# Side-chain swaps in a minibinder against Thermoplasma aspartate kinase

Target, aspartate kinase from Thermoplasma: MDRKLKGSVEEKTLEYLRKRPEIYMALSTGIVNLNGLAALISKENDGMNQLSIRSVLQKMIRDGLVSDYRKSTDDLLKRSKVTLQDKVSVITSRRKIDIDFLSVTFLTDSVVYIVDETRAKNIPKDALIERNVSLIHIFSPPEIVTTPGFAMNVVQRIYAANVNILQLISCSNETMIVVNRDDAISAYSALTSY

Starting binder: MSVTIIPQKDGSYKVALRMRNPKGEDVQADFLIDAEGRPKLLDVDKEIDKDSNLLAIIPFTSGRAFLLTLNPDGTSSMEEIPDPNQ

Folding the sequences together gives this model.
């Protein structure tokens, strides 16, 4: 095999892994069956040479090209303050509302408020209100803004707890996550278990 | 384009502006507006514009807004203006 064919193998292997982030992230653990993975990639790429694919995978692991952002983002999450607030509502309106808010997001055609439910007064009739939700609020060290993958780590932890995310907001060193009230403890535990 | 505002206990505000650059990439700029209304750019994660500047109006409290200018060299300025939607 010449250099052109080997470069094509590397490119297609990376393209496969980009579409399968769960497999990409698992490569650093040492538990992935590399022969099995190479066979899958070969099958999806016109029978591309499996030994070449395995070599690419082994090289990625040896060279540390598999992302280790989980370690740095786990450390950041450990150093973050995680709070849980019950009795929150998400209000979506086509126009600004004069209301005390925990956060507001101005979108092209709407405005989304996260509010303390006890302060939700005079809401327009055409506004959409999501009740029975809880807010998980994460306050992180400032270096979070220059650390790729923190939000992905958070989302992956909550997903692994089988919790649906209704709102995800990132602003400076703060992350706000709205979940169904019944899922709040599970989501909180997922973010605080190290 | 979107703008998220999170009030702080000390009367300041954290602000995140999200927009697309000319390449079609999502860009986020993070700002702090202190209790005296003075803005400070915290971070911009990607190149946003090749032109002389980019202007954005950031809505704020009742009757107030900010005009953001982002320059091609990565510098920025922000000045308070009356809310044009009042």
């Amino acid at each position: 095999m010449d250099r052109k064919l080997k470069g094509s193998v590397e490119e297609k292997t990376l393209e496969y892994l980009r579409k399968r982030p769960e497999i990409y992230m698992a490569l650093s653990t040492g538990i992935v069956n590399l022969n099995g993975l190479a066979a899958l990639i070969s099958k999806e790429n016109d029978g591309m040479n499996q030994l070449s694919i395995r070599s690419v995978l082994q090289k990625m692991i040896r060279d540390g090209l598999v992302s280790d952002y989980r370690k740095s983002t786990d450390d950041l999450l450990k150093r973050s303050k995680v709070t849980l607030q019950d009795k929150v509502s998400v209000i979506t309106s086509r126009r600004k509302i004069d209301i005390d808010f925990l956060s507001v997001t101005f979108l092209t055609d709407s405005v989304v408020y996260i509010v303390d439910e006890t302060r939700a007064k005079n809401i327009p009739k055409d506004a959409l209100i999501e009740r029975n939700v809880s807010l998980i609020h994460i306050f992180s060290p400032p270096e979070i803004v220059t650390t790729p993958g923190f939000a992905m780590n958070v989302v992956q932890r909550i997903y692994a707890a089988n919790v649906n995310i209704l709102q995800l907001i990132s602003c400076s060193n703060e992350t706000m996550i709205v979940v169904n009230r019944d899922d709040a403890i599970s989501a909180y535990s997922a973010l605080t278990s190290y | 384009m979107s703008v998220t505002i999170i009030p702080q206990k000390d009367g300041s505000y954290k602000v995140a502006l999200r927009m697309r650059n000319p390449k079609g990439e999502d860009v986020q700029a993070d700002f702090l507006i202190d209790a005296e209304g003075r803005p400070k750019l915290l971070d911009v994660d990607k190149e946003i514009d090749k032109d002389s500047n980019l202007l954005a109006i950031i809505p704020f409290t009742s009757g107030r807004a900010f005009l953001l200018t982002l320059n091609p060299d990565g510098t920025s300025s922000m000045e308070e203006i009356p809310d044009p939607n009042q």

All structures here are computed, and so is every verdict on whether a swap strengthens, weakens or maintains binding; none is a measurement.

## Mutant 1: A35P

Binder A35 sits in a loop and has no steady contact with the target. What does proline do there?

Result: The mutant ranks about level with the starting binder, which remains the parent sequence. P35 makes no steady contact either, and the loop apparently accommodates its rigid ring.

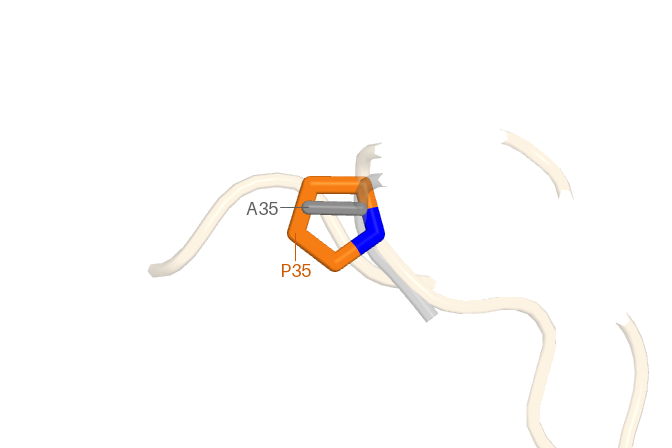
A35P, with no target residue near enough to draw; close-ups show the old side chain in gray, the new one in orange and target residues in blue. Only one of the repeated predictions is pictured each time, with dashes for its possible hydrogen bonds; the text follows the consensus of the predictions, so the two can differ.

## Mutant 2: I6E

I6, in the binder's first strand, rests against target C171, E174 and M176. How does glutamate compare?

Result: Predicted affinity falls sharply, and the swap is dropped. The complex cannot be modelled with confidence. Glutamate probably both removes nonpolar contact and brings a negative charge close to target E174.

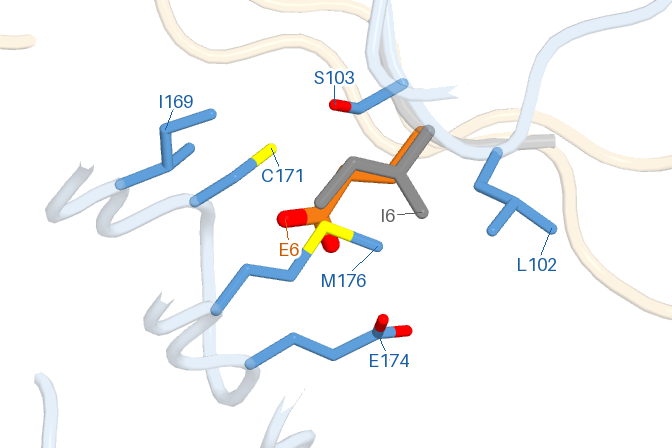
I6E laid onto the parent's pose, near target I169, C171, E174 and M176.

## Mutant 3: P59V

P59, in the binder's fifth strand, lies against target F106. What happens with valine in its place?

Result: The mutant ranks lower, so proline stays. V59 only grazes target K96, and F106 loses its packing with both this position and binder V3. The proline ring may fit the aromatic side chain in a way valine cannot.

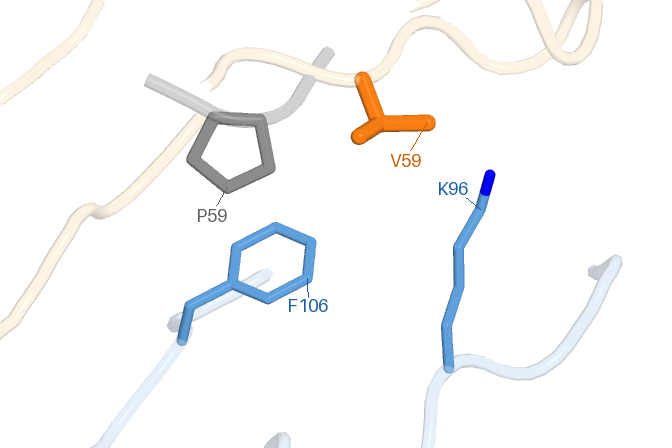
P59V with target K96 and F106.

## Mutant 4: I6V

Binder I6 touches target C171, E174 and M176. Does shortening it to valine matter?

Result: The swap is predicted to be harmless, but with no gain it is not adopted. V6 still meets C171 and M176, though not E174. Contact with the sulfur-containing side chains seems to be the part that counts.

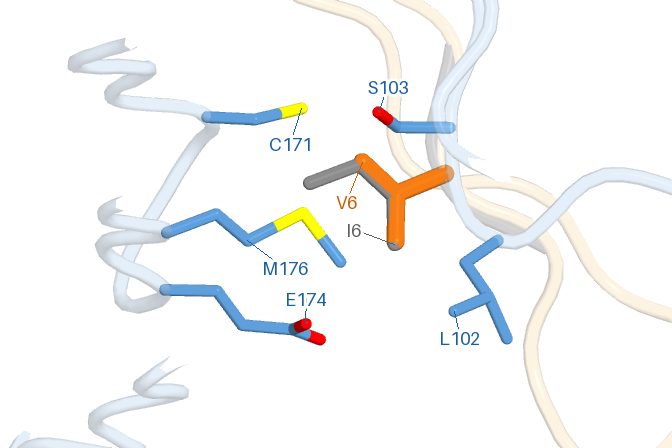
I6V with target C171, E174 and M176.

## Mutant 5: I5P

Binder I5, in the first strand, forms a backbone hydrogen bond with target V104 and nestles against V104 and F106. What is the effect of proline?

Result: It is predicted to be very harmful and is discarded. No reliable bound arrangement emerges. Proline lacks an amide hydrogen and restricts the backbone, so it likely disrupts the pairing between binder and target strands.

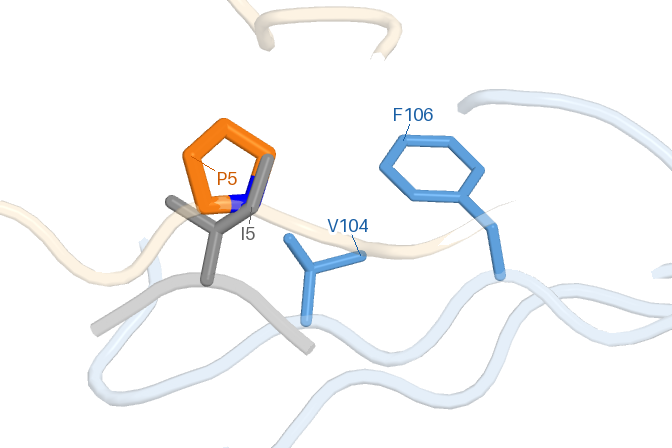
I5P superimposed on the parent's pose, with target V104 and F106.

## Mutant 6: I6G

What follows if binder I6, the neighbor of target C171, E174 and M176, becomes glycine?

Result: The mutant ranks far lower, and I6 is retained. Its placement on the target is uncertain. Glycine presumably leaves the patch uncovered and loosens the strand. Taken with valine and glutamate, this suggests the position needs a nonpolar side chain with some bulk.

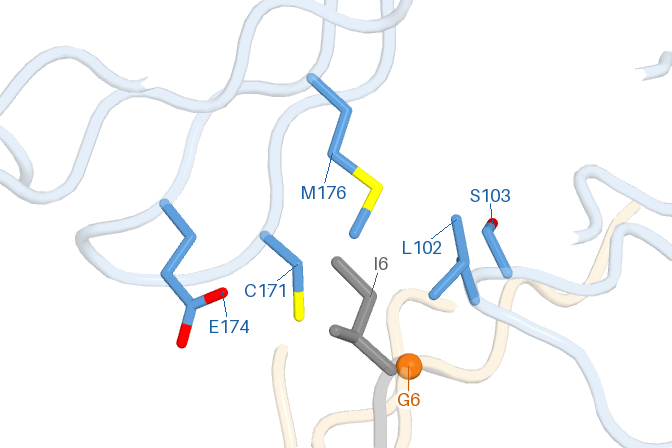
I6G with target L102, S103, C171, E174 and M176.

## Mutant 7: P59I

Binder P59 contacts target F106. How does isoleucine fare there?

Result: Predicted affinity falls, and the parent sequence stands. I59 leans against target K96 instead of F106, and binder V3 again loses its packing with F106. Both branched replacements give up the same contacts, so proline's shape probably matters more than hydrophobicity alone.

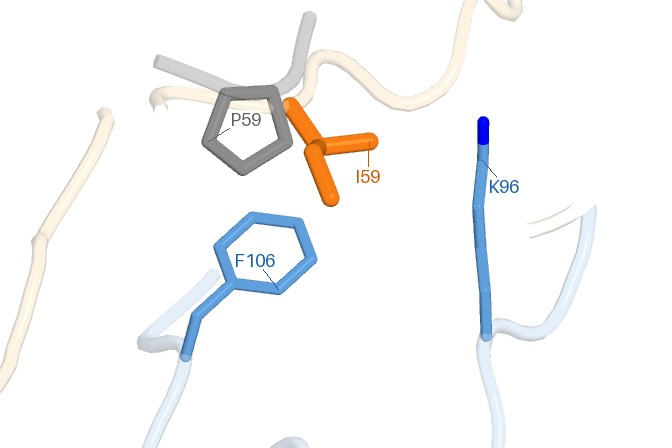
P59I with target K96 and F106.

## Mutant 8: Q8H

Q8, in the binder's first strand, hydrogen-bonds to target E174. What changes with histidine?

Result: The ranking barely moves, and Q8 stays. H8 also bonds to E174, although binder K14 no longer packs against that residue. Either side chain can donate a hydrogen bond to a carboxylate, which likely explains the tie.

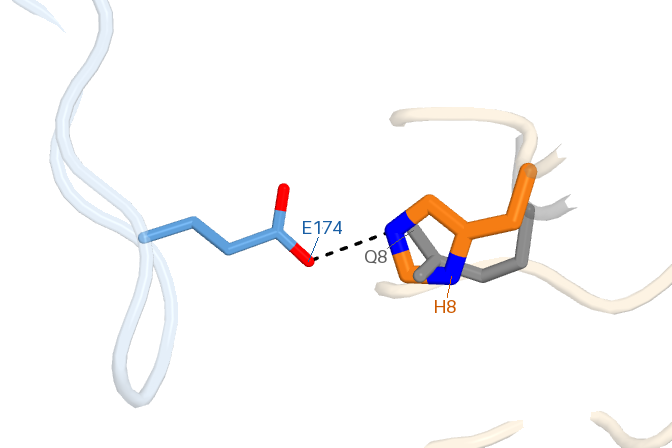
Q8H with target E174.

## Mutant 9: L42I

Binder L42, in a loop, just brushes target S172. Does its isomer isoleucine make a difference?

Result: Predicted affinity is essentially unchanged, so leucine is kept. I42 has no steady target contact, and so faint a touch was probably worth little.

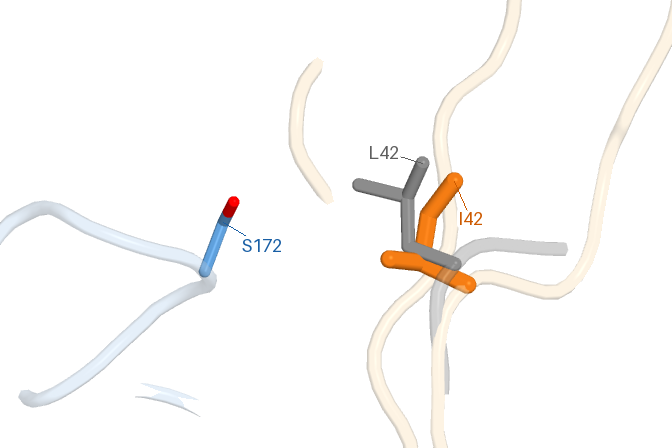
L42I with target S172.

## Mutant 10: K46H

K46, in the binder's fourth strand, makes no steady contact with the target. What does histidine do?

Result: The mutant ranks higher, and K46H becomes part of the parent sequence. H46 has no steady contact in this model either, and binder D30 loses its hydrogen bond to the backbone of target S172. The contacts do not explain the gain.

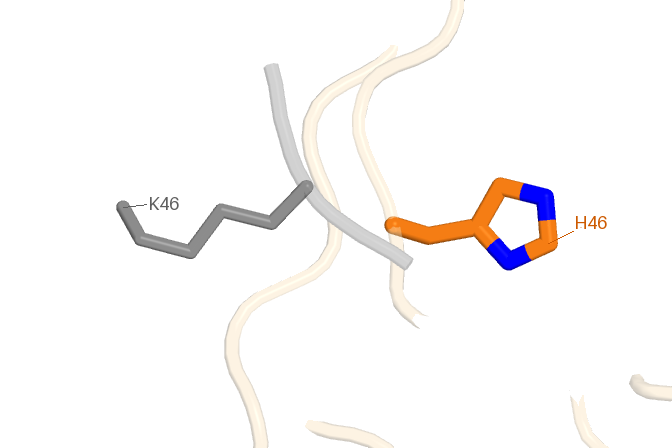
K46H, with no target residue close enough to draw.

## Mutant 11: L42I

In the parent sequence carrying K46H, binder L42 has no steady target contact. How does isoleucine do in this background?

Result: The swap is again predicted to be harmless and is left out. I42 makes a glancing contact with target S172, which seems to come and go without consequence.

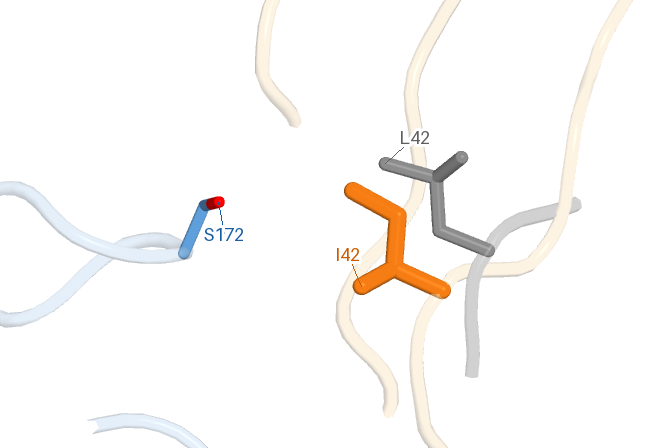
L42I in the K46H background, with target S172.

## Mutant 12: V15D

V15, in the binder's second strand, makes only marginal contact with target C171. What is the effect of aspartate?

Result: Predicted affinity drops steeply, so V15 stays. No dependable model of the complex is obtained. Strand side chains alternate in direction, and binder K14 and A16 face the target, so V15 may point toward the binder's core, where a charge could upset the fold.

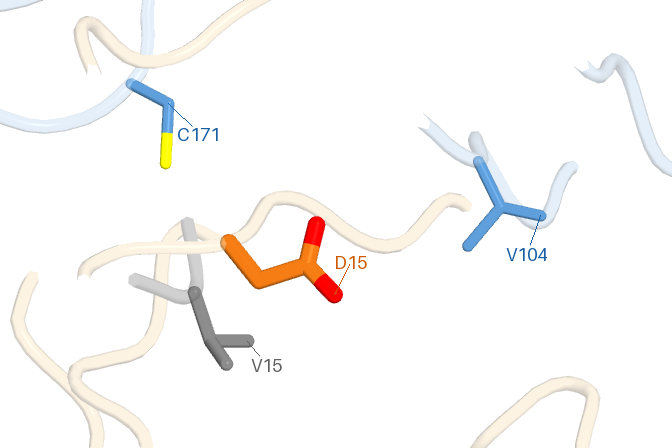
V15D laid onto the parent's pose, with target V104 and C171.

## Mutant 13: I5L

Binder I5 pairs its backbone with target V104 and touches the side chains of V104 and F106. How does leucine compare?

Result: The two rank about equally, and isoleucine remains. L5 preserves those interactions, probably because it offers similar bulk and, unlike proline, an amide hydrogen. Elsewhere, binder Y13 meets target F101, and binder R18 and D30 bond to the backbone of target S170 and S172. Binder I6 slips away from target C171 and E174.

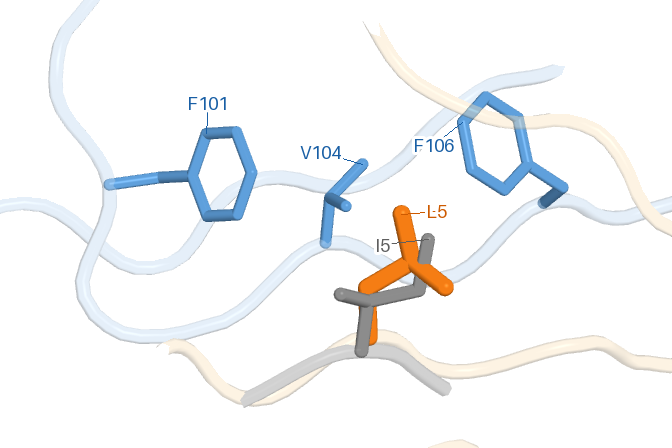
I5L with target F101, V104 and F106.

## Mutant 14: F60M

Binder F60, in the fifth strand, hydrogen-bonds through its backbone to target K96. What happens with methionine?

Result: The swap is predicted to be harmful and is not kept. The K96 bond survives, but binder V3 loses its packing with target F106. The I6 losses and the R18 and D30 bonds seen with I5L recur, and binder D30 also touches target C171. The aromatic ring may brace the binder internally, though the contacts do not establish this.

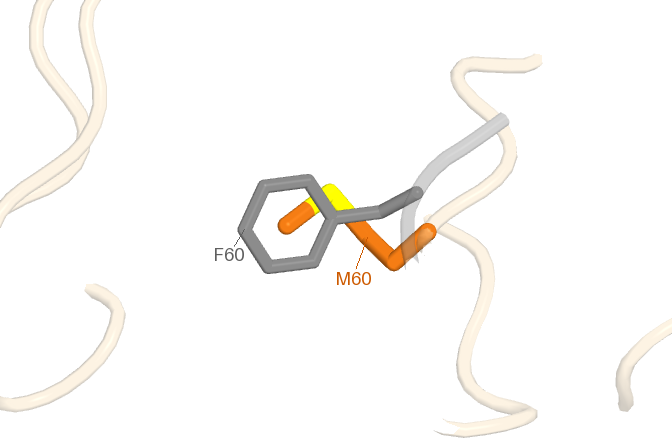
F60M, with no target residue near enough to be shown.

## Mutant 15: D83P

D83, in a loop near the binder's C-terminus, forms a salt bridge with target K96. What does proline do there?

Result: The mutant ranks lower, so aspartate stays. P83 has no steady target contact, and binder I6, R18 and D30 shift as they did with F60M. Losing the charge pair is the likeliest cause, although a stiffer backbone could contribute.

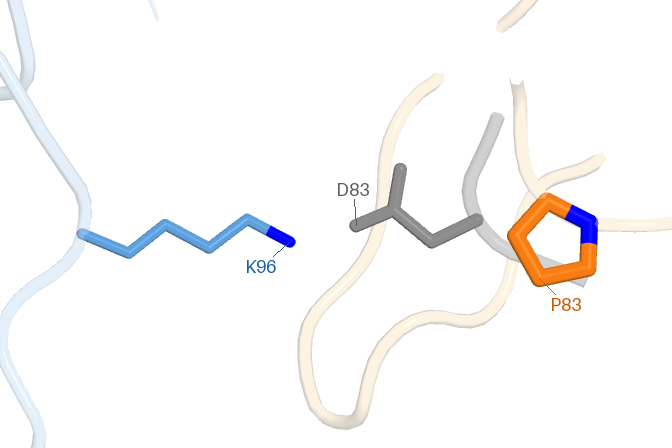
D83P with target K96.

## Mutant 16: D34V

Binder D34 lies in a loop, without steady target contact. How does valine fare?

Result: Predicted affinity rises, and D34V joins K46H in the parent sequence. V34 makes no steady contact itself, but the interface rearranges. Binder I5 trades target F106 for F101, binder R18 bonds to the backbone of target S170, and binder K9 comes near the like-charged target K81. Binder V3 and T4 lose their packing with target F106 and I169, respectively. The benefit is probably indirect, and these mixed changes do not identify its source.

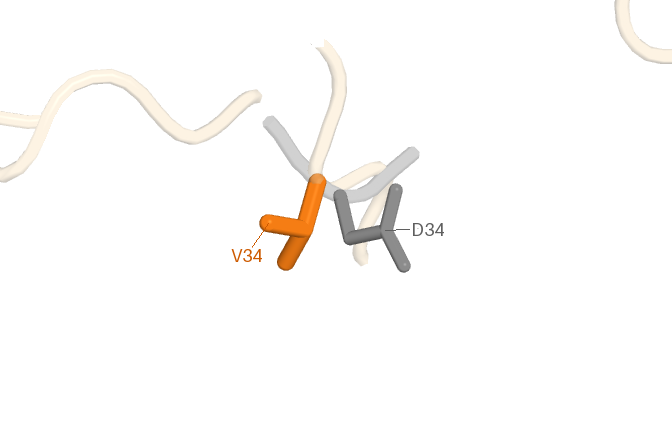
D34V, with no target residue within drawing range.

## Mutant 17: R38K

In the parent sequence carrying D34V/K46H, binder loop residue R38 forms a salt bridge with target D98. Does lysine behave differently?

Result: Predicted affinity holds steady, and arginine is retained. K38 pairs with target D100 instead. A positive charge can apparently use either aspartate to similar effect.

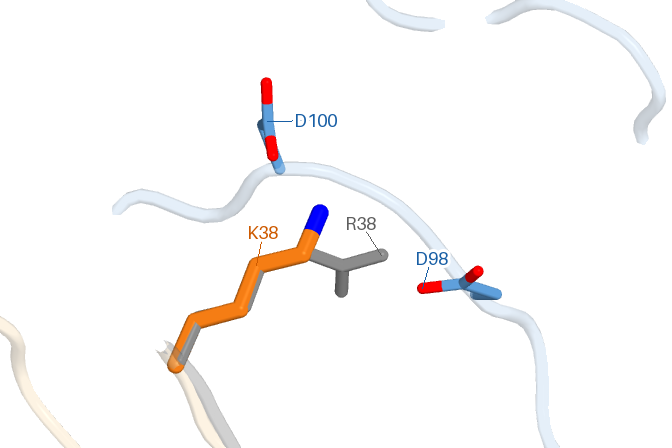
R38K with target D98 and D100.

## Mutant 18: H46F

In the current parent sequence, binder H46 lies against target F106 and hydrogen-bonds to the backbone of target L107. What changes with phenylalanine?

Result: The mutant ranks about the same, so histidine stays. F46 cannot make that hydrogen bond but presses against both F106 and L107. Binder V3 regains its packing with target F106, and binder Q28 bonds to the backbone of target S170. The added contacts may offset the lost bond.

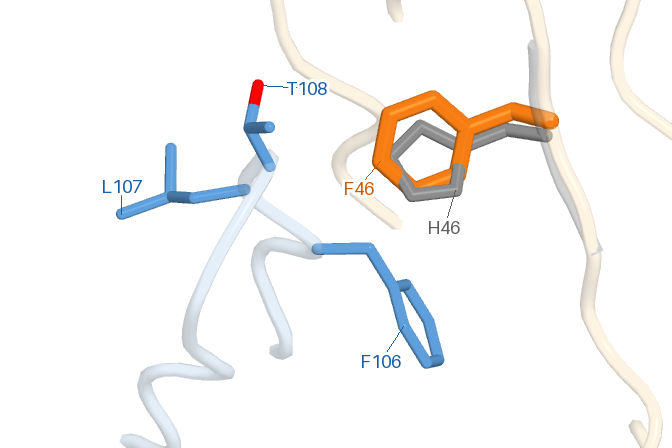
H46F with target F106, L107 and T108.

## What the target wants from a binder

The best design carries D34V/K46H. It ranks far higher than the starting binder, and its interface is predicted with confidence.

Final binder: MSVTIIPQKDGSYKVALRMRNPKGEDVQADFLIVAEGRPKLLDVDHEIDKDSNLLAIIPFTSGRAFLLTLNPDGTSSMEEIPDPNQ

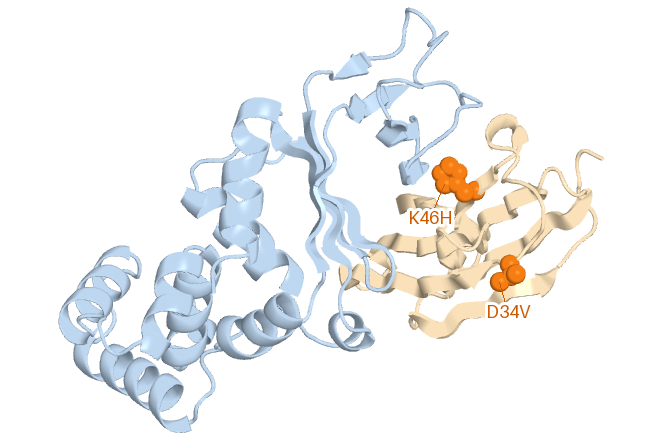
The whole final complex, with the target in pale blue, the binder in pale orange and side chains that differ from the start as orange spheres.

The predictions favor a binder strand that pairs with the target's own, with the backbones of binder V3 and I5 bonding to target F106 and V104. Position 5 suits isoleucine or leucine, and position 6 suits isoleucine or valine against target C171 and M176. Binder I5, P7 and L41 cover target F101, while binder L41, V44 and H46 surround target F106. Histidine and phenylalanine serve about equally at 46.

Polar contacts complete the modelled interface. Target E174 takes a hydrogen bond from glutamine or histidine at binder position 8 and a salt bridge from binder K14. Binder R18 and D30 bond to the backbone of target S170 and S172, and arginine or lysine at binder position 38 pairs with target D98 or D100.

The predictions argue most strongly against proline at binder position 5, glycine or glutamate at 6, and aspartate at 15. They also favor keeping binder P59, F60 and D83, although these were tested in earlier backgrounds and are not among the final interface contacts. Finally, they prefer valine to aspartate at 34 and histidine to lysine at 46. Neither position touched the target steadily when its swap was adopted, so residues beyond the visible contacts deserve testing too.